Researcher: The target is the bacterial protein TonB: MSFLRSATVLAASLMIALAAHAAPKIVKKVPPDFPAEASKKGISTGVVKAKLVIEADGKVSDVEIVEAEPKRVFDRAVKAALMEWKFEPGEKTSHEVKLVFKNED

The starting binder is a nanobody: QVQLQESGGGLVQAGGSLRLSCAASGGISSIKGMAWFRQAPGKAREFAAGINIVYGFTDYEDSVKGRFTISRDNAKNTMYLQMNSLKPEDTAVYYCAAKVGDAWLLSTEPSEYDYWGKGTQVTVSS

Modelled complex:
Amino acid sequence: MSFLRSATVLAASLMIALAAHAAPKIVKKVPPDFPAEASKKGISTGVVKAKLVIEADGKVSDVEIVEAEPKRVFDRAVKAALMEWKFEPGEKTSHEVKLVFKNED
Amino acid sequence: QVQLQESGGGLVQAGGSLRLSCAASGGISSIKGMAWFRQAPGKAREFAAGINIVYGFTDYEDSVKGRFTISRDNAKNTMYLQMNSLKPEDTAVYYCAAKVGDAWLLSTEPSEYDYWGKGTQVTVSS
């Protein structure tokens, strides 16, 4: 009877192996809003590359704009959206993403 | 289901060129983005180049920028990777990938891509 409970310890070892270091996976994505100010200026497209700092619990703690075309048009919308993203828990890390803007009718 | 088939890999001397092709078939109207990833021995699979099918924007990993050009022939549903000025560091298995969601995201993360080719080996000798 007591020897069968030793197998439960082996199952706990498998859970440790499943928590092994892995690349972060996106769990929640929030698209950025197209800024009304951009469309008023006749800016209909944009591309922004951003670097996210992802905490161990999967939350985004910081967003840095790495490249943007046009500059300083979509930055705020990108930061607002990316701060709402969530990743699978893991080790603290950073990743780059590129977002594409298109004004639609 | 979307199916992807790579071709054009091989052995080339440093400084040479190769052109990779990725033919897409199946539910291709759902594709929003395509990319090339590469995996060198002992390394993680990494983004090399991507194209947003809907809006036409491209992106490149810094180490290939200016040497690699991604393009697409919409009539043939084929994506290309023109690789010039090849270096031994470019040696890897190259994978074609396609995503069907989030037209607003040109992702560099492998987990964001829904369909994958089997890969084609590129070997650059010094």
């Amino acid at each position: 009877m007591s020897f069968l409970r030793s197998a439960t310890v082996l199952a706990a070892s498998l859970m440790i192996a499943l928590a092994a270091h892995a690349a972060p996976k996106i769990v929640k994505k929030v698209p950025p809003d197209f800024p009304a100010e951009a469309s008023k200026k006749g800016i209909s497209t944009g591309v922004v590359k951003a670097k996210l700092v992802i905490e161990a619990d999967g939350k985004v703690s910081d967003v840095e704009i790495v490249e943007a075309e046009p500059k300083r048009v979509f930055d705020r919308a990108v930061k607002a959206a990316l701060m709402e993203w969530k990743f699978e828990p893991g080790e603290k890390t950073s990743h780059e993403v590129k977002l594409v803007f298109k004004n639609e009718d | 289901q979307v199916q992807l088939q790579e071709s054009g890999g091989g052995l080339v001397q440093a400084g040479g060129s190769l052109r990779l092709s990725c033919a897409a078939s199946g539910g291709i109207s759902s594709i929003k983005g395509m990319a090339w990833f590469r995996q060198a021995p002992g390394k993680a699979r990494e983004f090399a180049a991507g194209i947003n099918i809907v809006y036409g924007f491209t992106d490149y990993e810094d180490s290939v920028k200016g040497r690699f050009t991604i393009s697409r022939d919409n009539a043939k549903n084929t994506m290309y990777l023109q690789m010039n000025s090849l270096k031994p560091e470019d040696t890897a298995v190259y994978y074609c990938a396609a995503k069907v969601g989030d037209a607003w995201l040109l992702s560099t993360e492998p987990s964001e891509y829904d369909y994958w080719g089997k890969g084609t080996q590129v070997t650059v000798s010094s």

How does it sit?

Modeller: Its CDR2 and CDR3 loops meet a TonB strand, with backbone hydrogen bonds to the target's K98 and V100. CDR3 also reaches the target's loop from I26 to P32. Numbering is sequential along each chain, not an antibody scheme. The structures and the effect of every swap are computed by prediction, not measured.

Researcher: The binder's D102, in CDR3, forms a salt bridge with TonB's K29. What does D102F do?

Modeller: It is predicted to be severely damaging, and no reliable pose emerges. Phenylalanine cannot pair with lysine's charge, which may be why.

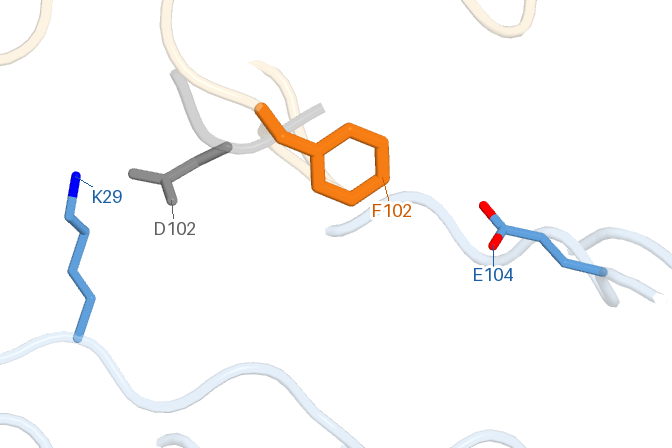
D102F laid onto the earlier pose near TonB's K29 and E104, with the old side chain gray, the new one orange and target residues blue. Here and below, any dashes link polar atoms that lie close in one sampled model; a bond that most other predictions lack is treated as absent in the text.

Researcher: T108, in CDR3, just grazes TonB's E96. What about T108F?

Modeller: It scores level with the start. The ring lies against the target's E96, V97 and K98, but the added contact brings no evident gain, so T108 stays.

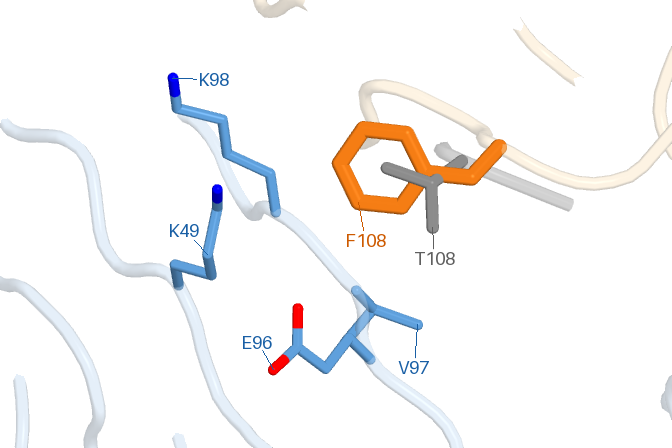
T108F with TonB's K49, E96, V97 and K98.

Researcher: Back at the aspartate paired with TonB's K29, how does D102Y fare?

Modeller: It scores far below the start, without a dependable pose. A hydroxyl on the ring apparently cannot replace the charge.

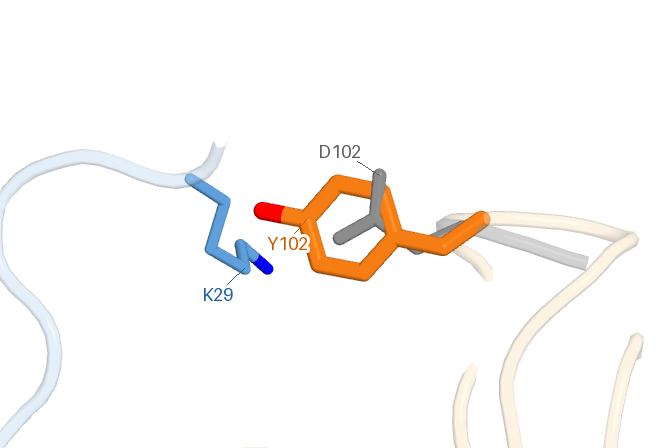
D102Y laid onto the earlier pose, beside TonB's K29.

Researcher: And D102S, a small polar residue in place of that salt bridge?

Modeller: It is predicted to weaken binding sharply, again leaving the pose uncertain. Serine is small, so lost charge explains these results better than bulk does.

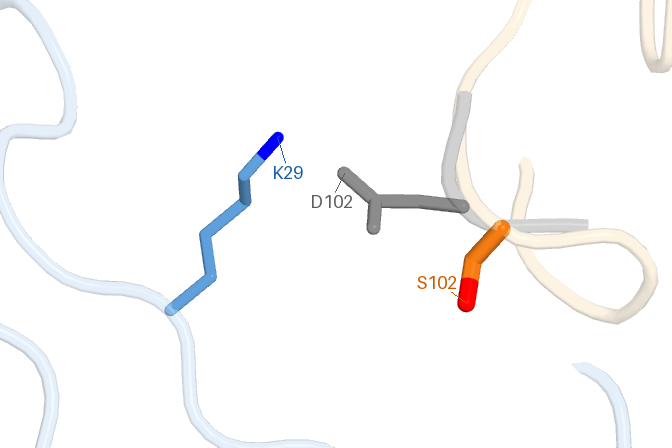
D102S laid onto the earlier pose, beside TonB's K29.

Researcher: D59, in CDR2, forms salt bridges with TonB's K49 and K98 and rests against the latter. What happens with D59Q?

Modeller: That step is predicted to be very damaging, and the binder has no trustworthy placement. Glutamine can hydrogen-bond, but a neutral amide is probably a poor partner for two lysines.

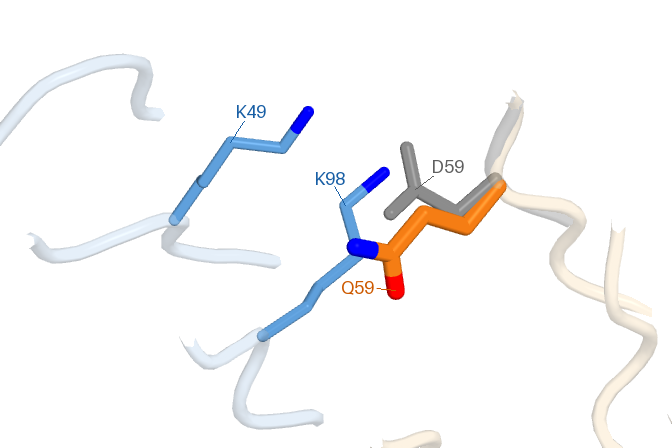
D59Q laid onto the earlier pose, with TonB's K49 and K98.

Researcher: S111, in CDR3, brushes TonB's K25. Does S111T matter?

Modeller: It is predicted to be tolerated. Threonine, with its extra methyl, packs against that lysine, but to no clear benefit, and S111 stays.

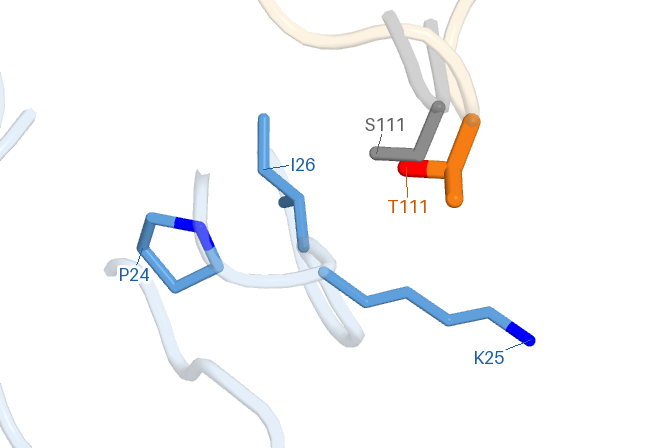
S111T with TonB's P24, K25 and I26.

Researcher: L106, in CDR3, lies against TonB's K98 and V100, with a backbone hydrogen bond to K98. What about L106E?

Modeller: It scores about the same as the start and is not kept. Glutamate retains those contacts, while the binder's D59 loses its salt bridge to K98. The new acid may simply compete for that lysine.

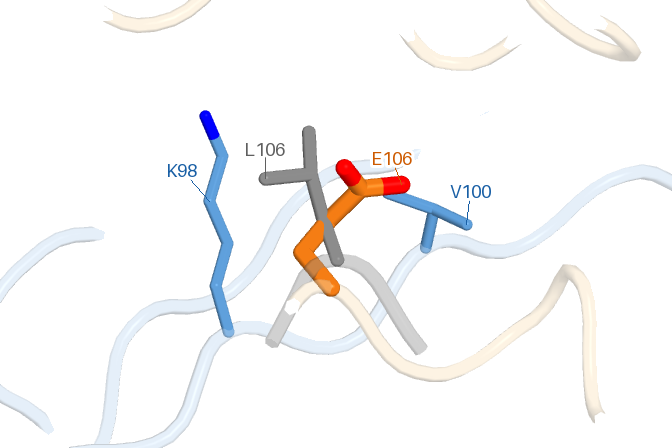
L106E with TonB's K98 and V100.

Researcher: The binder's W104, in CDR3, nestles among TonB's K29, V30, P31, P32, W85 and L99, and its backbone bonds to V100. What does W104L do?

Modeller: It is predicted to diminish binding greatly, and no convincing pose remains. Leucine is hydrophobic too, but probably too small to span the surface that tryptophan's two rings cover.

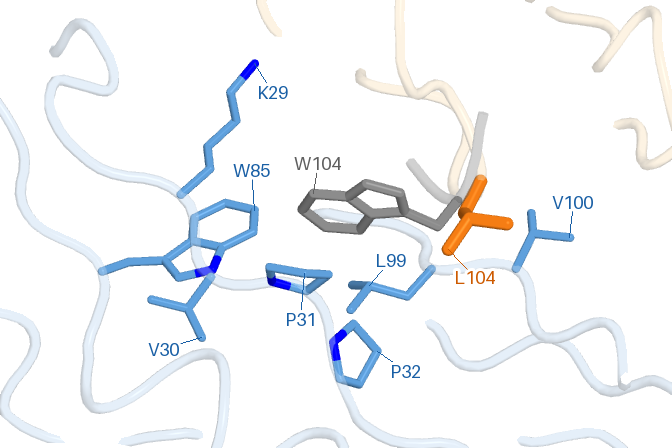
W104L laid onto the earlier pose, with TonB's K29 to P32, W85, L99 and V100.

Researcher: Y55, in CDR2, contacts TonB's V100 and K102 and hydrogen-bonds to its E104. And Y55F?

Modeller: The swap is predicted to be neutral, so it is not adopted. The packing survives and the hydrogen bond goes, suggesting that the hydroxyl contributes little.

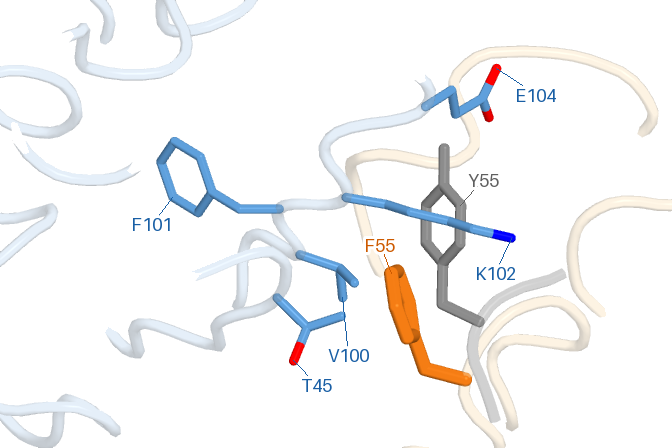
Y55F with TonB's T45, V100, F101, K102 and E104.

Researcher: Returning to the leucine against TonB's K98 and V100, how does L106M do?

Modeller: It is predicted to strengthen binding and becomes the best design so far. Methionine has the same partners and backbone bond, so the contacts do not explain the gain. Its flexible, uncharged chain may fit more comfortably.

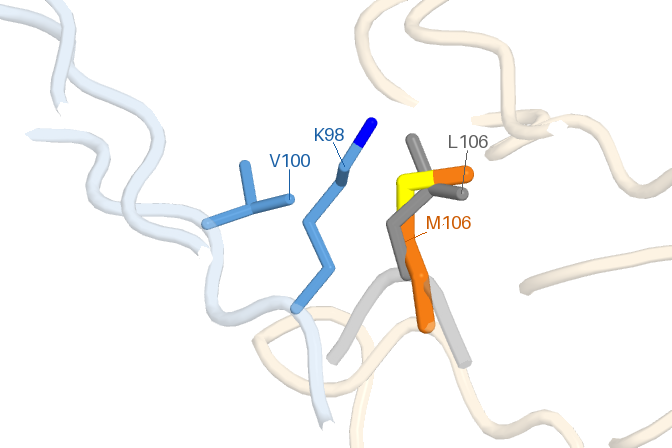
L106M with TonB's K98 and V100.

Researcher: With M106 in place, what about F57Y? That CDR2 ring sits on TonB's V47 and V100.

Modeller: It scores on a par with the best design so far, and F57 stays. Tyrosine covers the same valines, and its hydroxyl finds no evident partner.

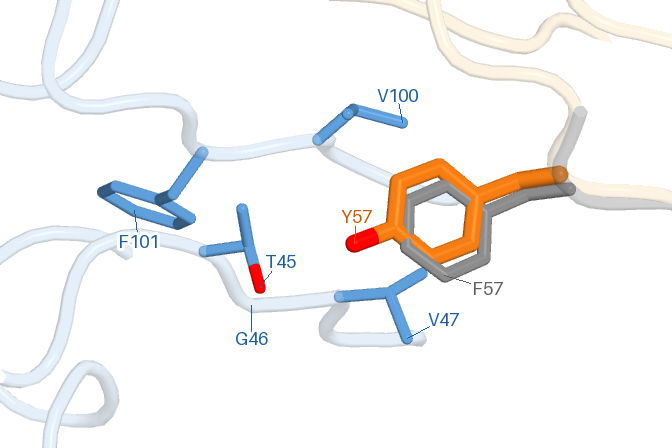
F57Y with TonB's T45, G46, V47, V100 and F101.

Researcher: E109, in CDR3, touches TonB's A23 and H95 and hydrogen-bonds to the histidine. What comes of E109L?

Modeller: It is predicted to be advantageous, making L106M+E109L the best design so far. Leucine packs against the target's P24, I26 and H95, while the binder's T108 picks up a hydrogen bond to H95. Proline and isoleucine probably suit a hydrophobic neighbor better than an acid.

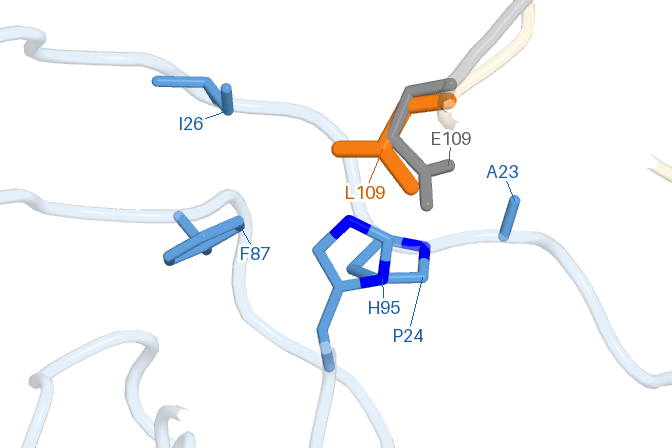
E109L with TonB's A23, P24, I26, F87 and H95.

Researcher: F57 now touches TonB's T45 as well as V47 and V100. How does F57Y fare here?

Modeller: No real change is predicted, and it is not kept. Tyrosine holds the valines but loses T45, while the binder's L105 gains contact with the target's V97. Either ring seems adequate.

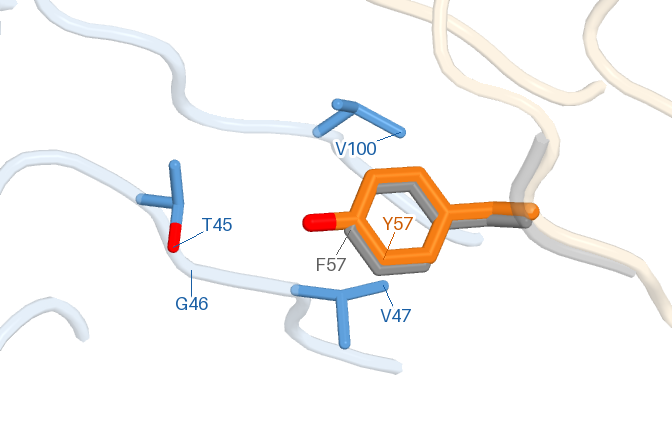
F57Y with TonB's T45, G46, V47 and V100.

Researcher: T108 now hydrogen-bonds to TonB's H95. What does T108I do?

Modeller: It scores far below the best design so far. The pose shifts, putting isoleucine against the target's K25 and V27. The binder loses T58's backbone bond to K98, D59's salt bridge to K49 and S111's contact with K25. That rearrangement is the likely cost, though its cause is unclear, since phenylalanine was tolerated here in the starting design.

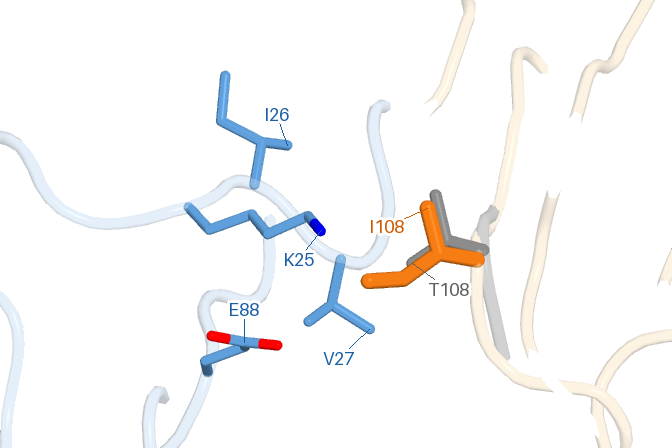
T108I, with the old binder laid onto the new pose, near TonB's K25, I26, V27 and E88.

Researcher: Y55 still rests on TonB's V100 and K102 and bonds to its E104. What about Y55L?

Modeller: It is predicted to boost binding and joins the best design so far. Leucine contacts the target's T45, V100 and K102, and the binder's N52 and V54 now reach V100 and K102 respectively. The bond to E104 goes, as does T108's to H95. A smaller side chain may let CDR2 settle closer.

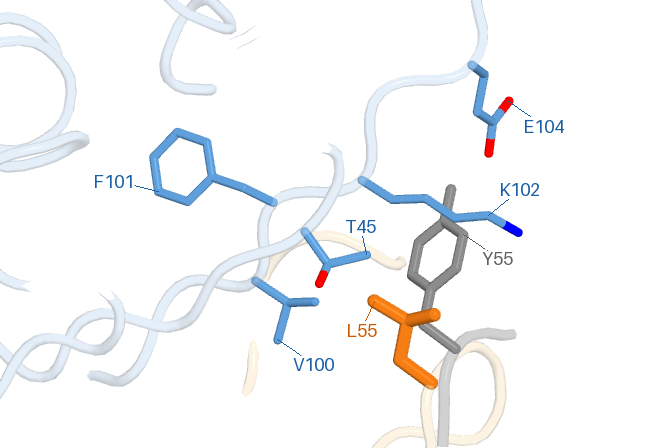
Y55L with TonB's T45, V100, F101, K102 and E104.

Researcher: D102 still pairs with TonB's K29. How does D102E do?

Modeller: It is predicted to be tolerated, with no gain, so D102 stays. Glutamate keeps the salt bridge and packs against the lysine, and the binder's framework K65 gains a salt bridge to the target's E67. Set beside the uncharged swaps, this suggests that charge matters more than length.

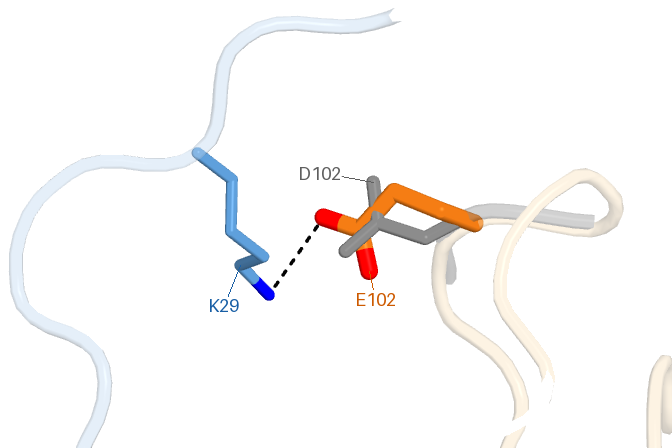
D102E beside TonB's K29.

Researcher: L55 lies against TonB's T45, V100 and K102. What happens with L55F?

Modeller: It is predicted to weaken binding, so L55 stays. The ring keeps V100 and K102 but loses T45, although the binder's T108 gains hydrogen bonds to the target's H95 and E96 backbone. Leucine's advantage over tyrosine therefore seems to come from its shape, not from dropping the hydroxyl.

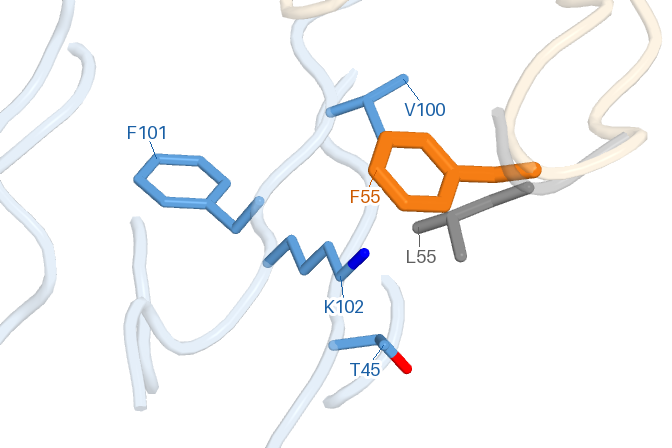
L55F with TonB's T45, V100, F101 and K102.

Researcher: Which design comes out best overall?

Modeller: Y55L+L106M+E109L, which scores far above the start and has a confidently predicted interface. Its sequence is: QVQLQESGGGLVQAGGSLRLSCAASGGISSIKGMAWFRQAPGKAREFAAGINIVLGFTDYEDSVKGRFTISRDNAKNTMYLQMNSLKPEDTAVYYCAAKVGDAWLMSTLPSEYDYWGKGTQVTVSS

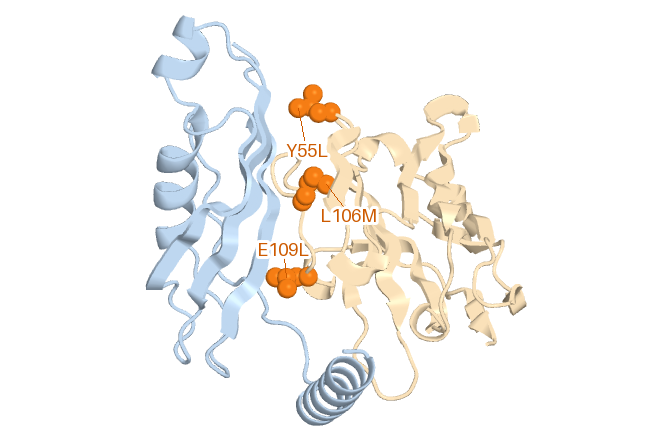
The whole final complex, with TonB pale blue, the binder pale orange and the side chains changed from the start as orange spheres.

Researcher: So what does TonB want from a binder?

Modeller: The predictions favor acids facing its lysines: aspartate at binder position 59 for K49 and K98, and aspartate or glutamate at 102 for K29. They favor tryptophan at 104, against the target's K29 to P32, W85 and L99. Backbone bonds from binder positions 58, 104 and 106 hold the strand at K98 and V100.

Around these anchors, they favor well-fitted hydrophobic side chains: leucine at 55, methionine at 106, and leucine at 109 against the target's P24 and I26. Either phenylalanine or tyrosine serves at 57, over the target's valines.

They argue against neutralizing binder positions 59 or 102, shrinking 104 to leucine, restoring a ring at 55 or putting isoleucine at 108. Added contact alone, as with T108F and S111T, brings no predicted gain in binding.